# Fitting a nanobody to a helical surface of mixed chemistry

How can a binder cover oily side chains without stranding the charges beside them? Burying hydrocarbon is favorable, but a charged group that loses its water needs a new partner. A largely helical site on poly(3-hydroxyalkanoate) depolymerase from Chitinophaga solisilvae poses this problem, with leucines and isoleucines set among acidic and basic residues.

The target sequence, possibly one domain of the protein: MKSEIIHLITQILIEIIPDLADADIDPNESFVKLGANSVDRGELIALTIERLDLNIFPTELASAQTVNELADLIEEKG

The starting nanobody (VHH): DVQLQASGGGSVQAGGSLRLSCVASQNIFSRLIPGWYRQVPGSQRERVALIAGKMILYAGSVEGRFTISRDNAKNSIYLQMNNLKPEDSAVYYCRAFRRNDYWGQGTQVTVSS

Every structure and binding effect here is a model's prediction, and none is an experimental finding. Numbering runs sequentially along each chain and follows no antibody scheme.

At the start, the binder's framework residues Y37 and R47 join R95 and F97 of its CDR3 loop around target E4. From CDR2, A52, M55 and L57 lie against target L8. Each trial mutates the working design, the best binder so far.

## Trial 1: K54→G, M55→I, L57→D

Q: What happens when CDR2 takes K54→G, M55→I and L57→D together?

A: The variant is predicted to bind more weakly, and has no reliable pose. Beforehand, K54 forms a salt bridge with target D53, while M55 and L57 cover target L8. Deleting a charge partner or placing a carboxylate beside leucine could each be costly. The starting sequence remains the working design.

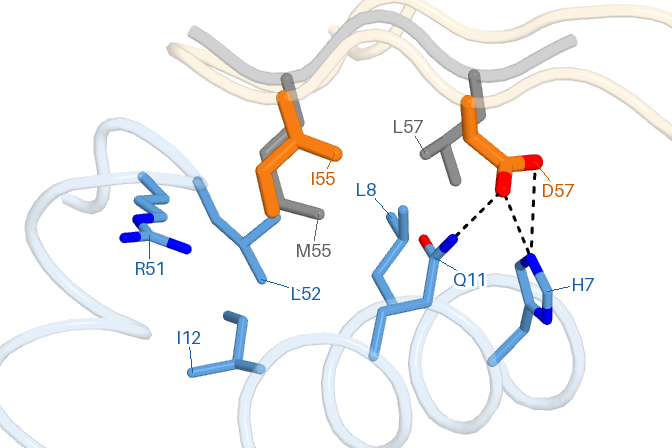
M55→I and L57→D near target L8, I12 and R51, with old side chains gray, new ones orange and target residues blue. The close-ups each come from a single predicted structure, whose polar contacts are dashed; the text goes by what most predictions agree on, which may be fewer bonds.

## Trial 2: I33→F, G53→P, R99→K

Q: How does the binder fare with I33→F in CDR1, G53→P in CDR2 and R99→K in CDR3?

A: It is predicted to bind more tightly. Where I33 only grazes target L8, F33 rests against target L8 and L52. P53 firms up glycine's faint contact with target L52 and D53, and position 99 stays peripheral. Added nonpolar contact plausibly outweighs the polar links lost, including K54's salt bridge, although no mutation is tested alone. All three enter the working design.

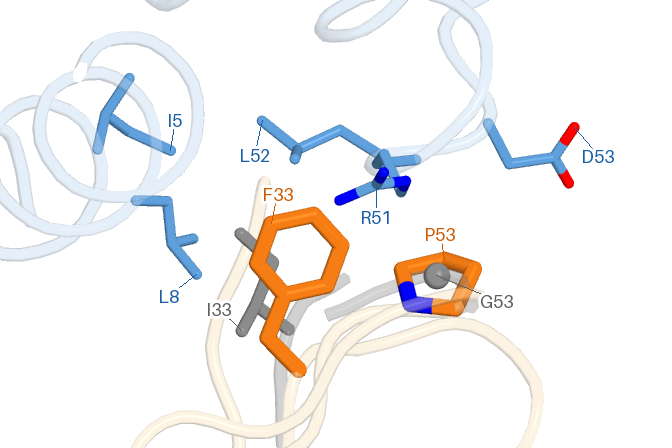
G53→P and I33→F beside target L8, L52 and D53.

## Trial 3: K54→L, L57→Y

Q: What follows from K54→L and L57→Y in CDR2?

A: This pair is predicted to bind far more weakly and is set aside. In the working design, K54 lies along target E50 and R51, and L57 meets target H7 and L8. The variant cannot be placed with confidence, so lost charge and added bulk are only possible explanations.

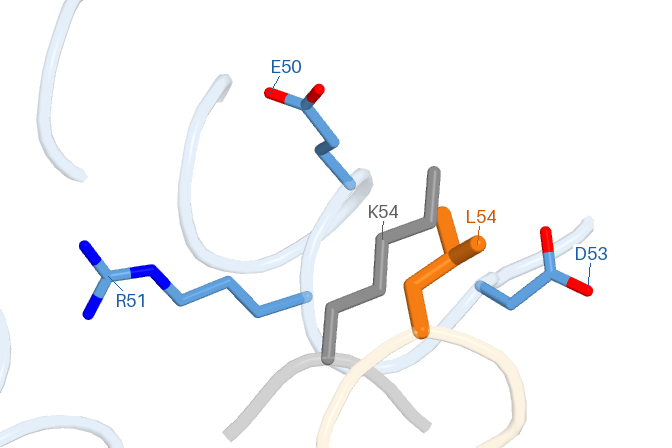
K54→L with target E50, R51 and D53.

## Trial 4: K54→S, R98→F

Q: Suppose K54→S in CDR2 comes with R98→F in CDR3. What then?

A: Predicted binding is much weaker, with no dependable pose, and the working design stands. Serine is probably too short to follow K54 along target E50 and R51. Phenylalanine has no side-chain donor to offer where R98 hydrogen-bonds to the backbone of target D53. Either change could matter.

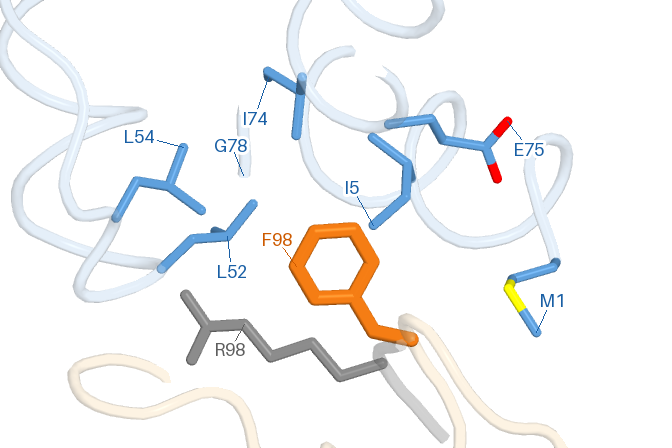
R98→F among target I5, L54, I74 and G78.

## Trial 5: F97→N, R98→K

Q: How does CDR3 respond to F97→N and R98→K?

A: The binder is predicted to bind far more weakly, so neither is kept. F97 ordinarily covers target M1 and E4, which a small amide probably does poorly, and lysine may not reproduce R98's bond to the target D53 backbone. The new contacts are too uncertain to describe.

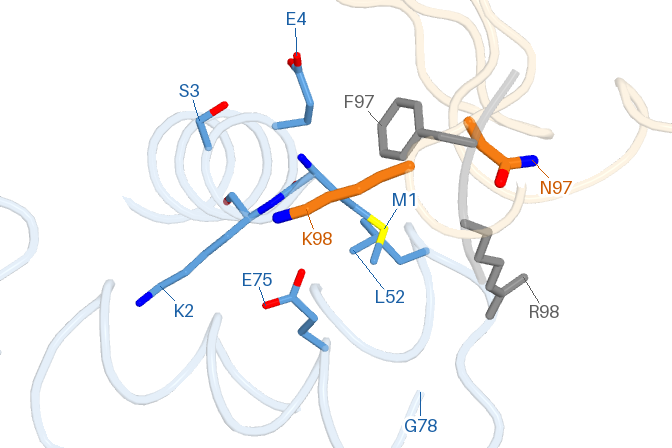
R98→K and F97→N, laid onto the earlier design's pose, near target M1, E4 and G78.

## Trial 6: P53→G, K54→R

Q: What comes of P53→G and K54→R in CDR2?

A: Predicted binding is about the same. Glycine gives up most of proline's contact with target L52 and D53, while R54 forms salt bridges with target E50 and D53. The loss and gain may cancel. The working design retains P53 and K54.

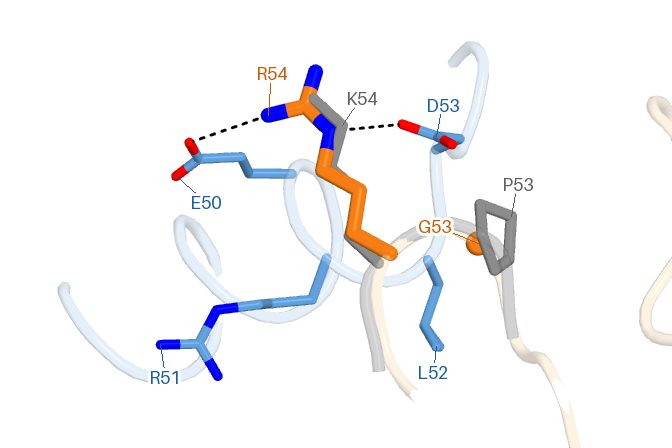
K54→R and P53→G beside target E50, L52 and D53.

## Trial 7: K54→Y

Q: What does K54→Y do alone?

A: With tyrosine, the nanobody is predicted to bind more weakly. The main-chain hydrogen bond to target R51 survives, but side-chain contact shifts from target E50 and R51 to R51 and D53. Binder A52 also leaves target L8. A flexible, positive side chain seems better suited to these acidic neighbors, and K54 stays.

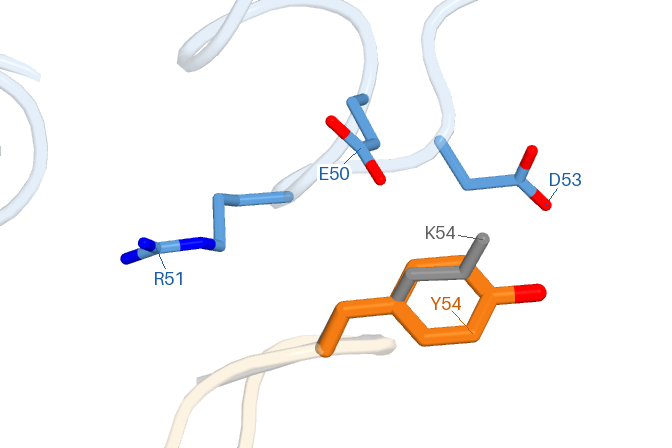
K54→Y next to target E50, R51 and D53.

## Trial 8: P53→R

Q: With target D53 nearby, what is the effect of the binder mutation P53→R?

A: Weaker binding is predicted. Arginine keeps contact with target L52 and D53 and adds a salt bridge to the latter. However, binder L57 loses target L8, and F97 loses target M1. A new ion pair apparently does not repay disturbed packing elsewhere, so proline remains.

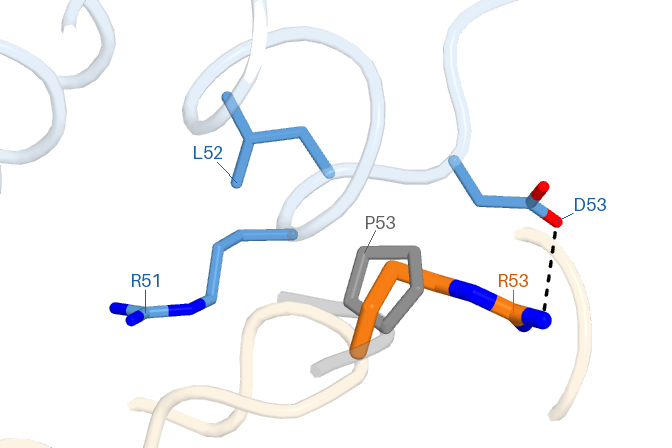
P53→R with target R51, L52 and D53.

## Trial 9: P53→M, L57→H

Q: And if CDR2 receives P53→M and L57→H?

A: The result is predicted to bind more weakly and is dropped. Methionine meets the same target residues as proline. H57 hydrogen-bonds to target H7 but lacks leucine's contact with target L8, and K54 slips off target E50. Again, lost packing may outweigh a polar gain.

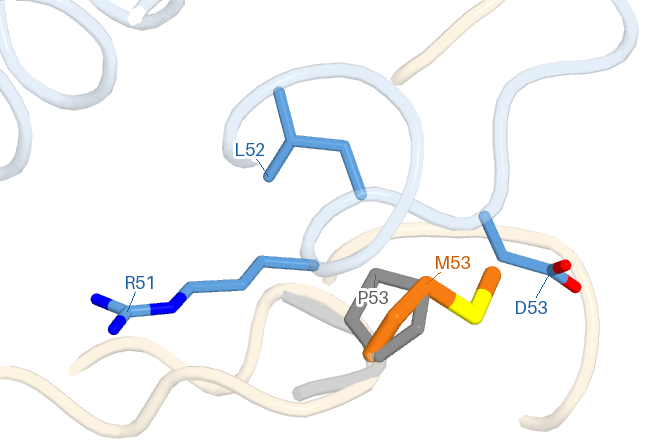
P53→M near target R51, L52 and D53.

## Trial 10: A52→P

Q: A52→P puts consecutive prolines in CDR2. How does binding respond?

A: The nanobody is predicted to bind far more tightly. Alanine touches target L8, whereas proline spans target L8 and L52. Elsewhere, F33 reaches target I5, D101 meets target M1, and R98 bonds to the target G78 backbone. The ring probably fills a nonpolar gap and may also stiffen the loop in a useful shape. P52 joins the working design.

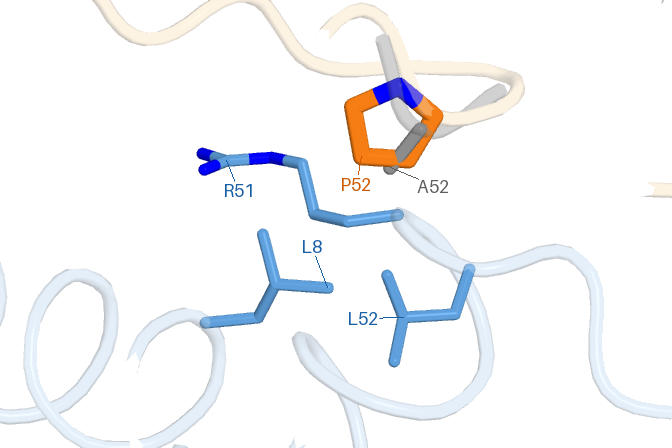
A52→P beside target L8, R51 and L52.

## Trial 11: L50→F

Q: What happens when L50→F enlarges a nonpolar CDR2 side chain?

A: This variant is predicted to bind much more weakly. L50 sits on target L8, but F50 lies against target E4 instead. R47 loses its salt bridge to that glutamate, Y37 stops packing against it, and F33 leaves target L8. The ring appears to crowd its neighbors, so L50 is retained.

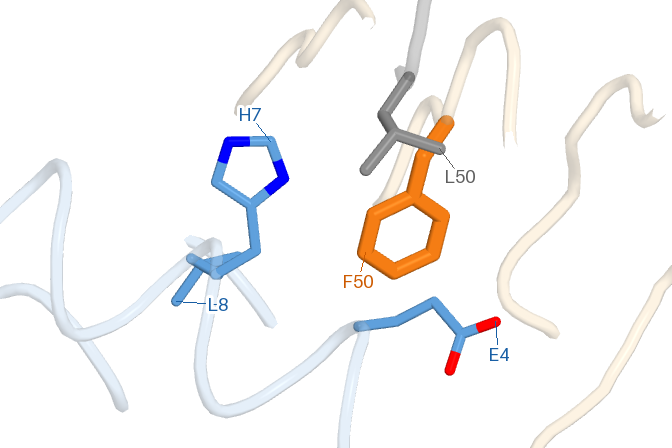
L50→F with target E4, H7 and L8.

## Trial 12: F33→I, K54→Y, D101→N

Q: Where do F33→I, K54→Y and D101→N, one in each CDR, lead?

A: They lead to far weaker predicted binding, and none is kept. I33 merely brushes target I5 and L8 and loses target L52. Y54 lacks the salt bridge that K54 now makes with target E50, and N101 has no lasting hold on target M1. Only the tyrosine has been tested separately, so the blame cannot be apportioned.

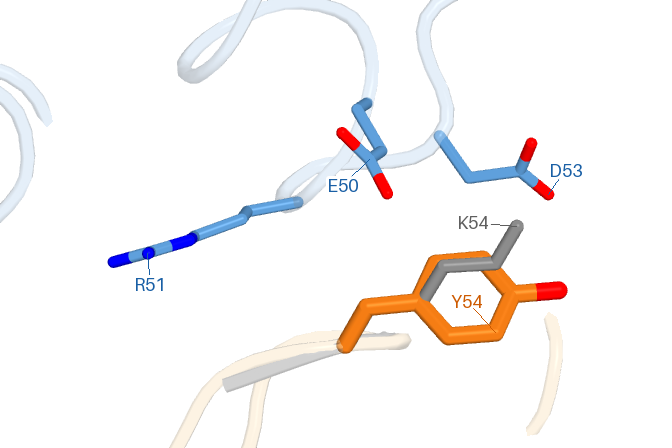
K54→Y alongside target E50, R51 and D53.

## Trial 13: F33→Q, K54→L, D101→Y

Q: What about F33→Q, K54→L and D101→Y at the same positions?

A: This combination is also predicted to bind far more weakly, and yields no trustworthy pose. Glutamine puts a polar group where F33 covers target I5, L8 and L52, leucine cannot pair with target E50, and tyrosine adds bulk by target M1. Any of these might contribute. The working design is unchanged.

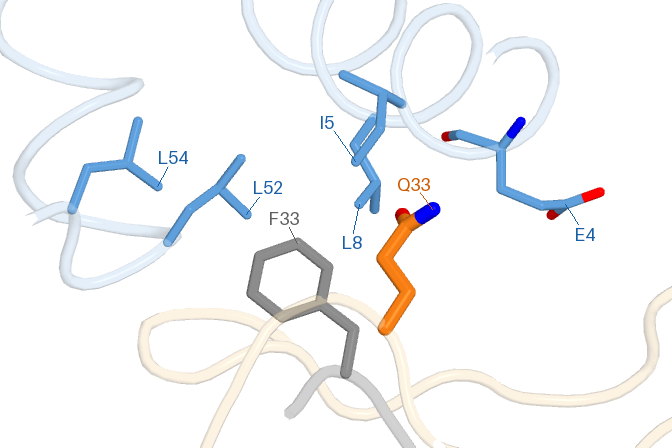
F33→Q, laid onto the earlier design's pose, near target I5, L8 and L52.

## Trial 14: L57→I, K99→R, D101→P

Q: How do L57→I in CDR2 and K99→R and D101→P in CDR3 play out?

A: Predicted binding weakens sharply, and all are discarded. I57 keeps target Q11 and adds target L8, while R99 preserves lysine's bond to the target E76 backbone. P101 largely loses target M1, and the links from K54 to target E50 and R98 to target G78 disappear. Proline may distort CDR3, but this trial does not isolate it.

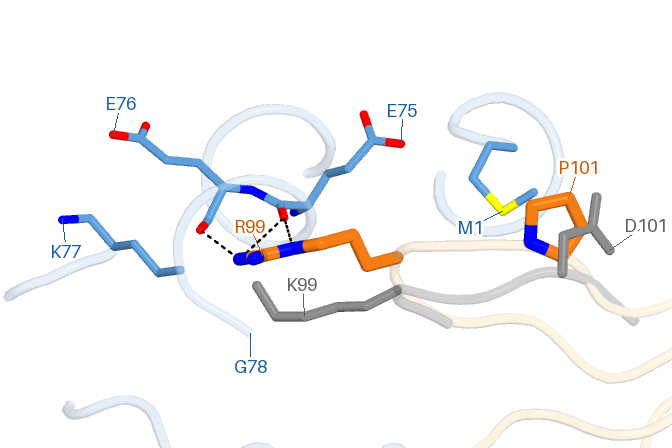
K99→R and D101→P near target M1, E76 and G78.

## Trial 15: P52→I, L57→H, R98→F

Q: What results from combining P52→I, L57→H and R98→F?

A: The binder is predicted to bind much more weakly, with its placement unresolved. The mutations replace P52 on target L8 and L52, L57 on target Q11, and R98 at the backbone of target D53 and G78. Isoleucine is nonpolar but lacks proline's backbone constraint, which may be part of the cost. None carries forward.

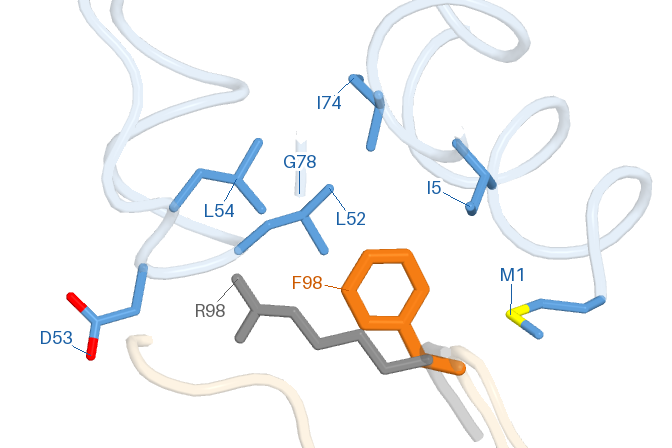
R98→F amid target I5, D53, L54 and G78.

## Trial 16: P52→S

Q: What does the single CDR2 mutation P52→S do?

A: Far weaker binding is predicted, and no credible pose emerges. Serine frees the backbone and brings a hydroxyl to where proline meets target L8 and L52. Since alanine supports a pose here, polarity may matter as well as flexibility. P52 stays.

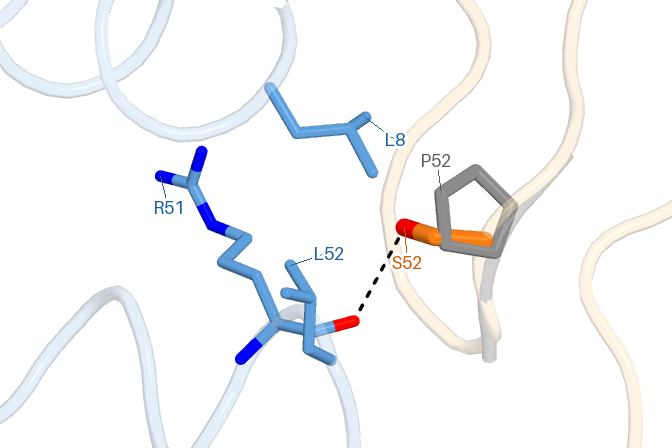
P52→S with target L8, R51 and L52.

## Trial 17: R98→Y

Q: How does R98→Y in CDR3 affect the complex?

A: Predicted binding is essentially unchanged. Arginine's bonds to the backbone of target D53 and G78 give way to packing against target I5, L54, I74 and E75, plus a bond to the I74 backbone. These look like comparable ways to occupy one spot. The working design keeps R98.

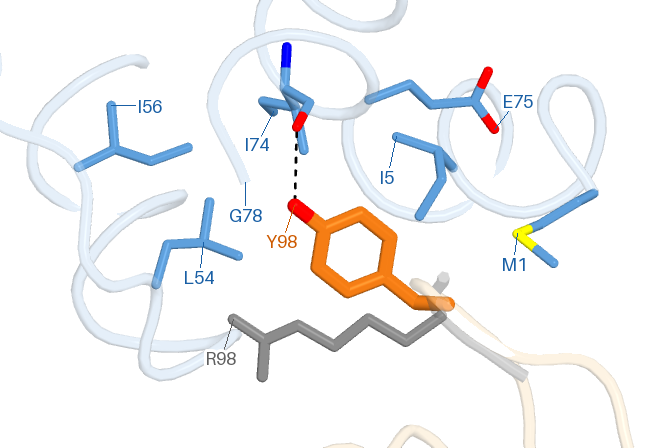
R98→Y among target I5, L54, I74 and E75.

## Trial 18: F33→Y, L57→T

Q: F33→Y in CDR1 and L57→T in CDR2 each introduce a hydroxyl. What follows?

A: The variant is predicted to bind more tightly, and both mutations are kept. Y33 retains target I5 and L52, gives up target L8, and hydrogen-bonds to the target L52 backbone. T57 contacts target Q11, as leucine does. The new hydrogen bond is a plausible cause, though threonine may contribute.

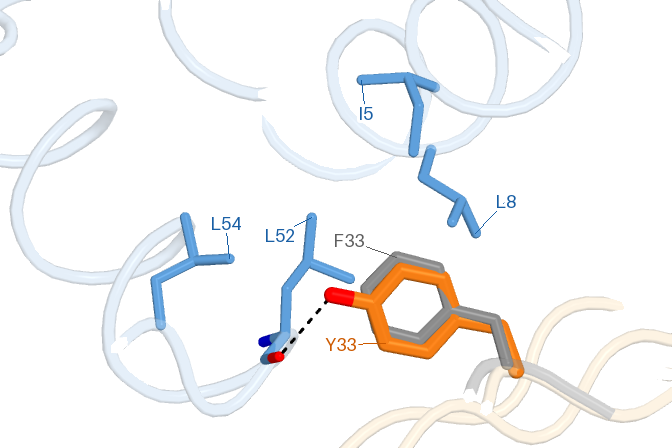
F33→Y beside target I5, L8, L52 and L54.

## The design with I33→Y, A52→P, G53→P, L57→T and R99→K

The best design overall: DVQLQASGGGSVQAGGSLRLSCVASQNIFSRLYPGWYRQVPGSQRERVALIPPKMITYAGSVEGRFTISRDNAKNSIYLQMNNLKPEDSAVYYCRAFRKNDYWGQGTQVTVSS

It is predicted to bind far more tightly than the starting nanobody, through a confidently modelled interface.

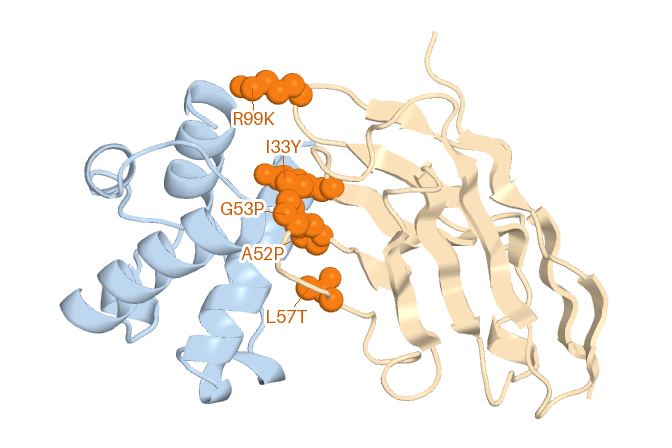
The whole final complex, with the target pale blue, the binder pale orange and side chains that differ from the start as orange spheres.

## What this target wants from a binder

The predictions favor close-fitting cover for target I5, L8 and L52, supplied by binder L50, P52, P53, M55 and an aromatic residue at 33. Proline at 52 has the clearest individual support. Tyrosine at 33, which adds a hydrogen bond to the target backbone, is favored in combination with threonine at 57.

Around that patch, the favored designs keep binder Y37, R47, R95 and F97 at target E4, a long positive side chain at 54 near target E50 and D53, and D101 against target M1. Position 98 accepts arginine or tyrosine, both of which bond to the target backbone.

The predictions disfavor phenylalanine at binder position 50, serine at 52, arginine at 53 and tyrosine at 54. More broadly, they suggest judging any new salt bridge or larger ring by what it displaces elsewhere in the interface.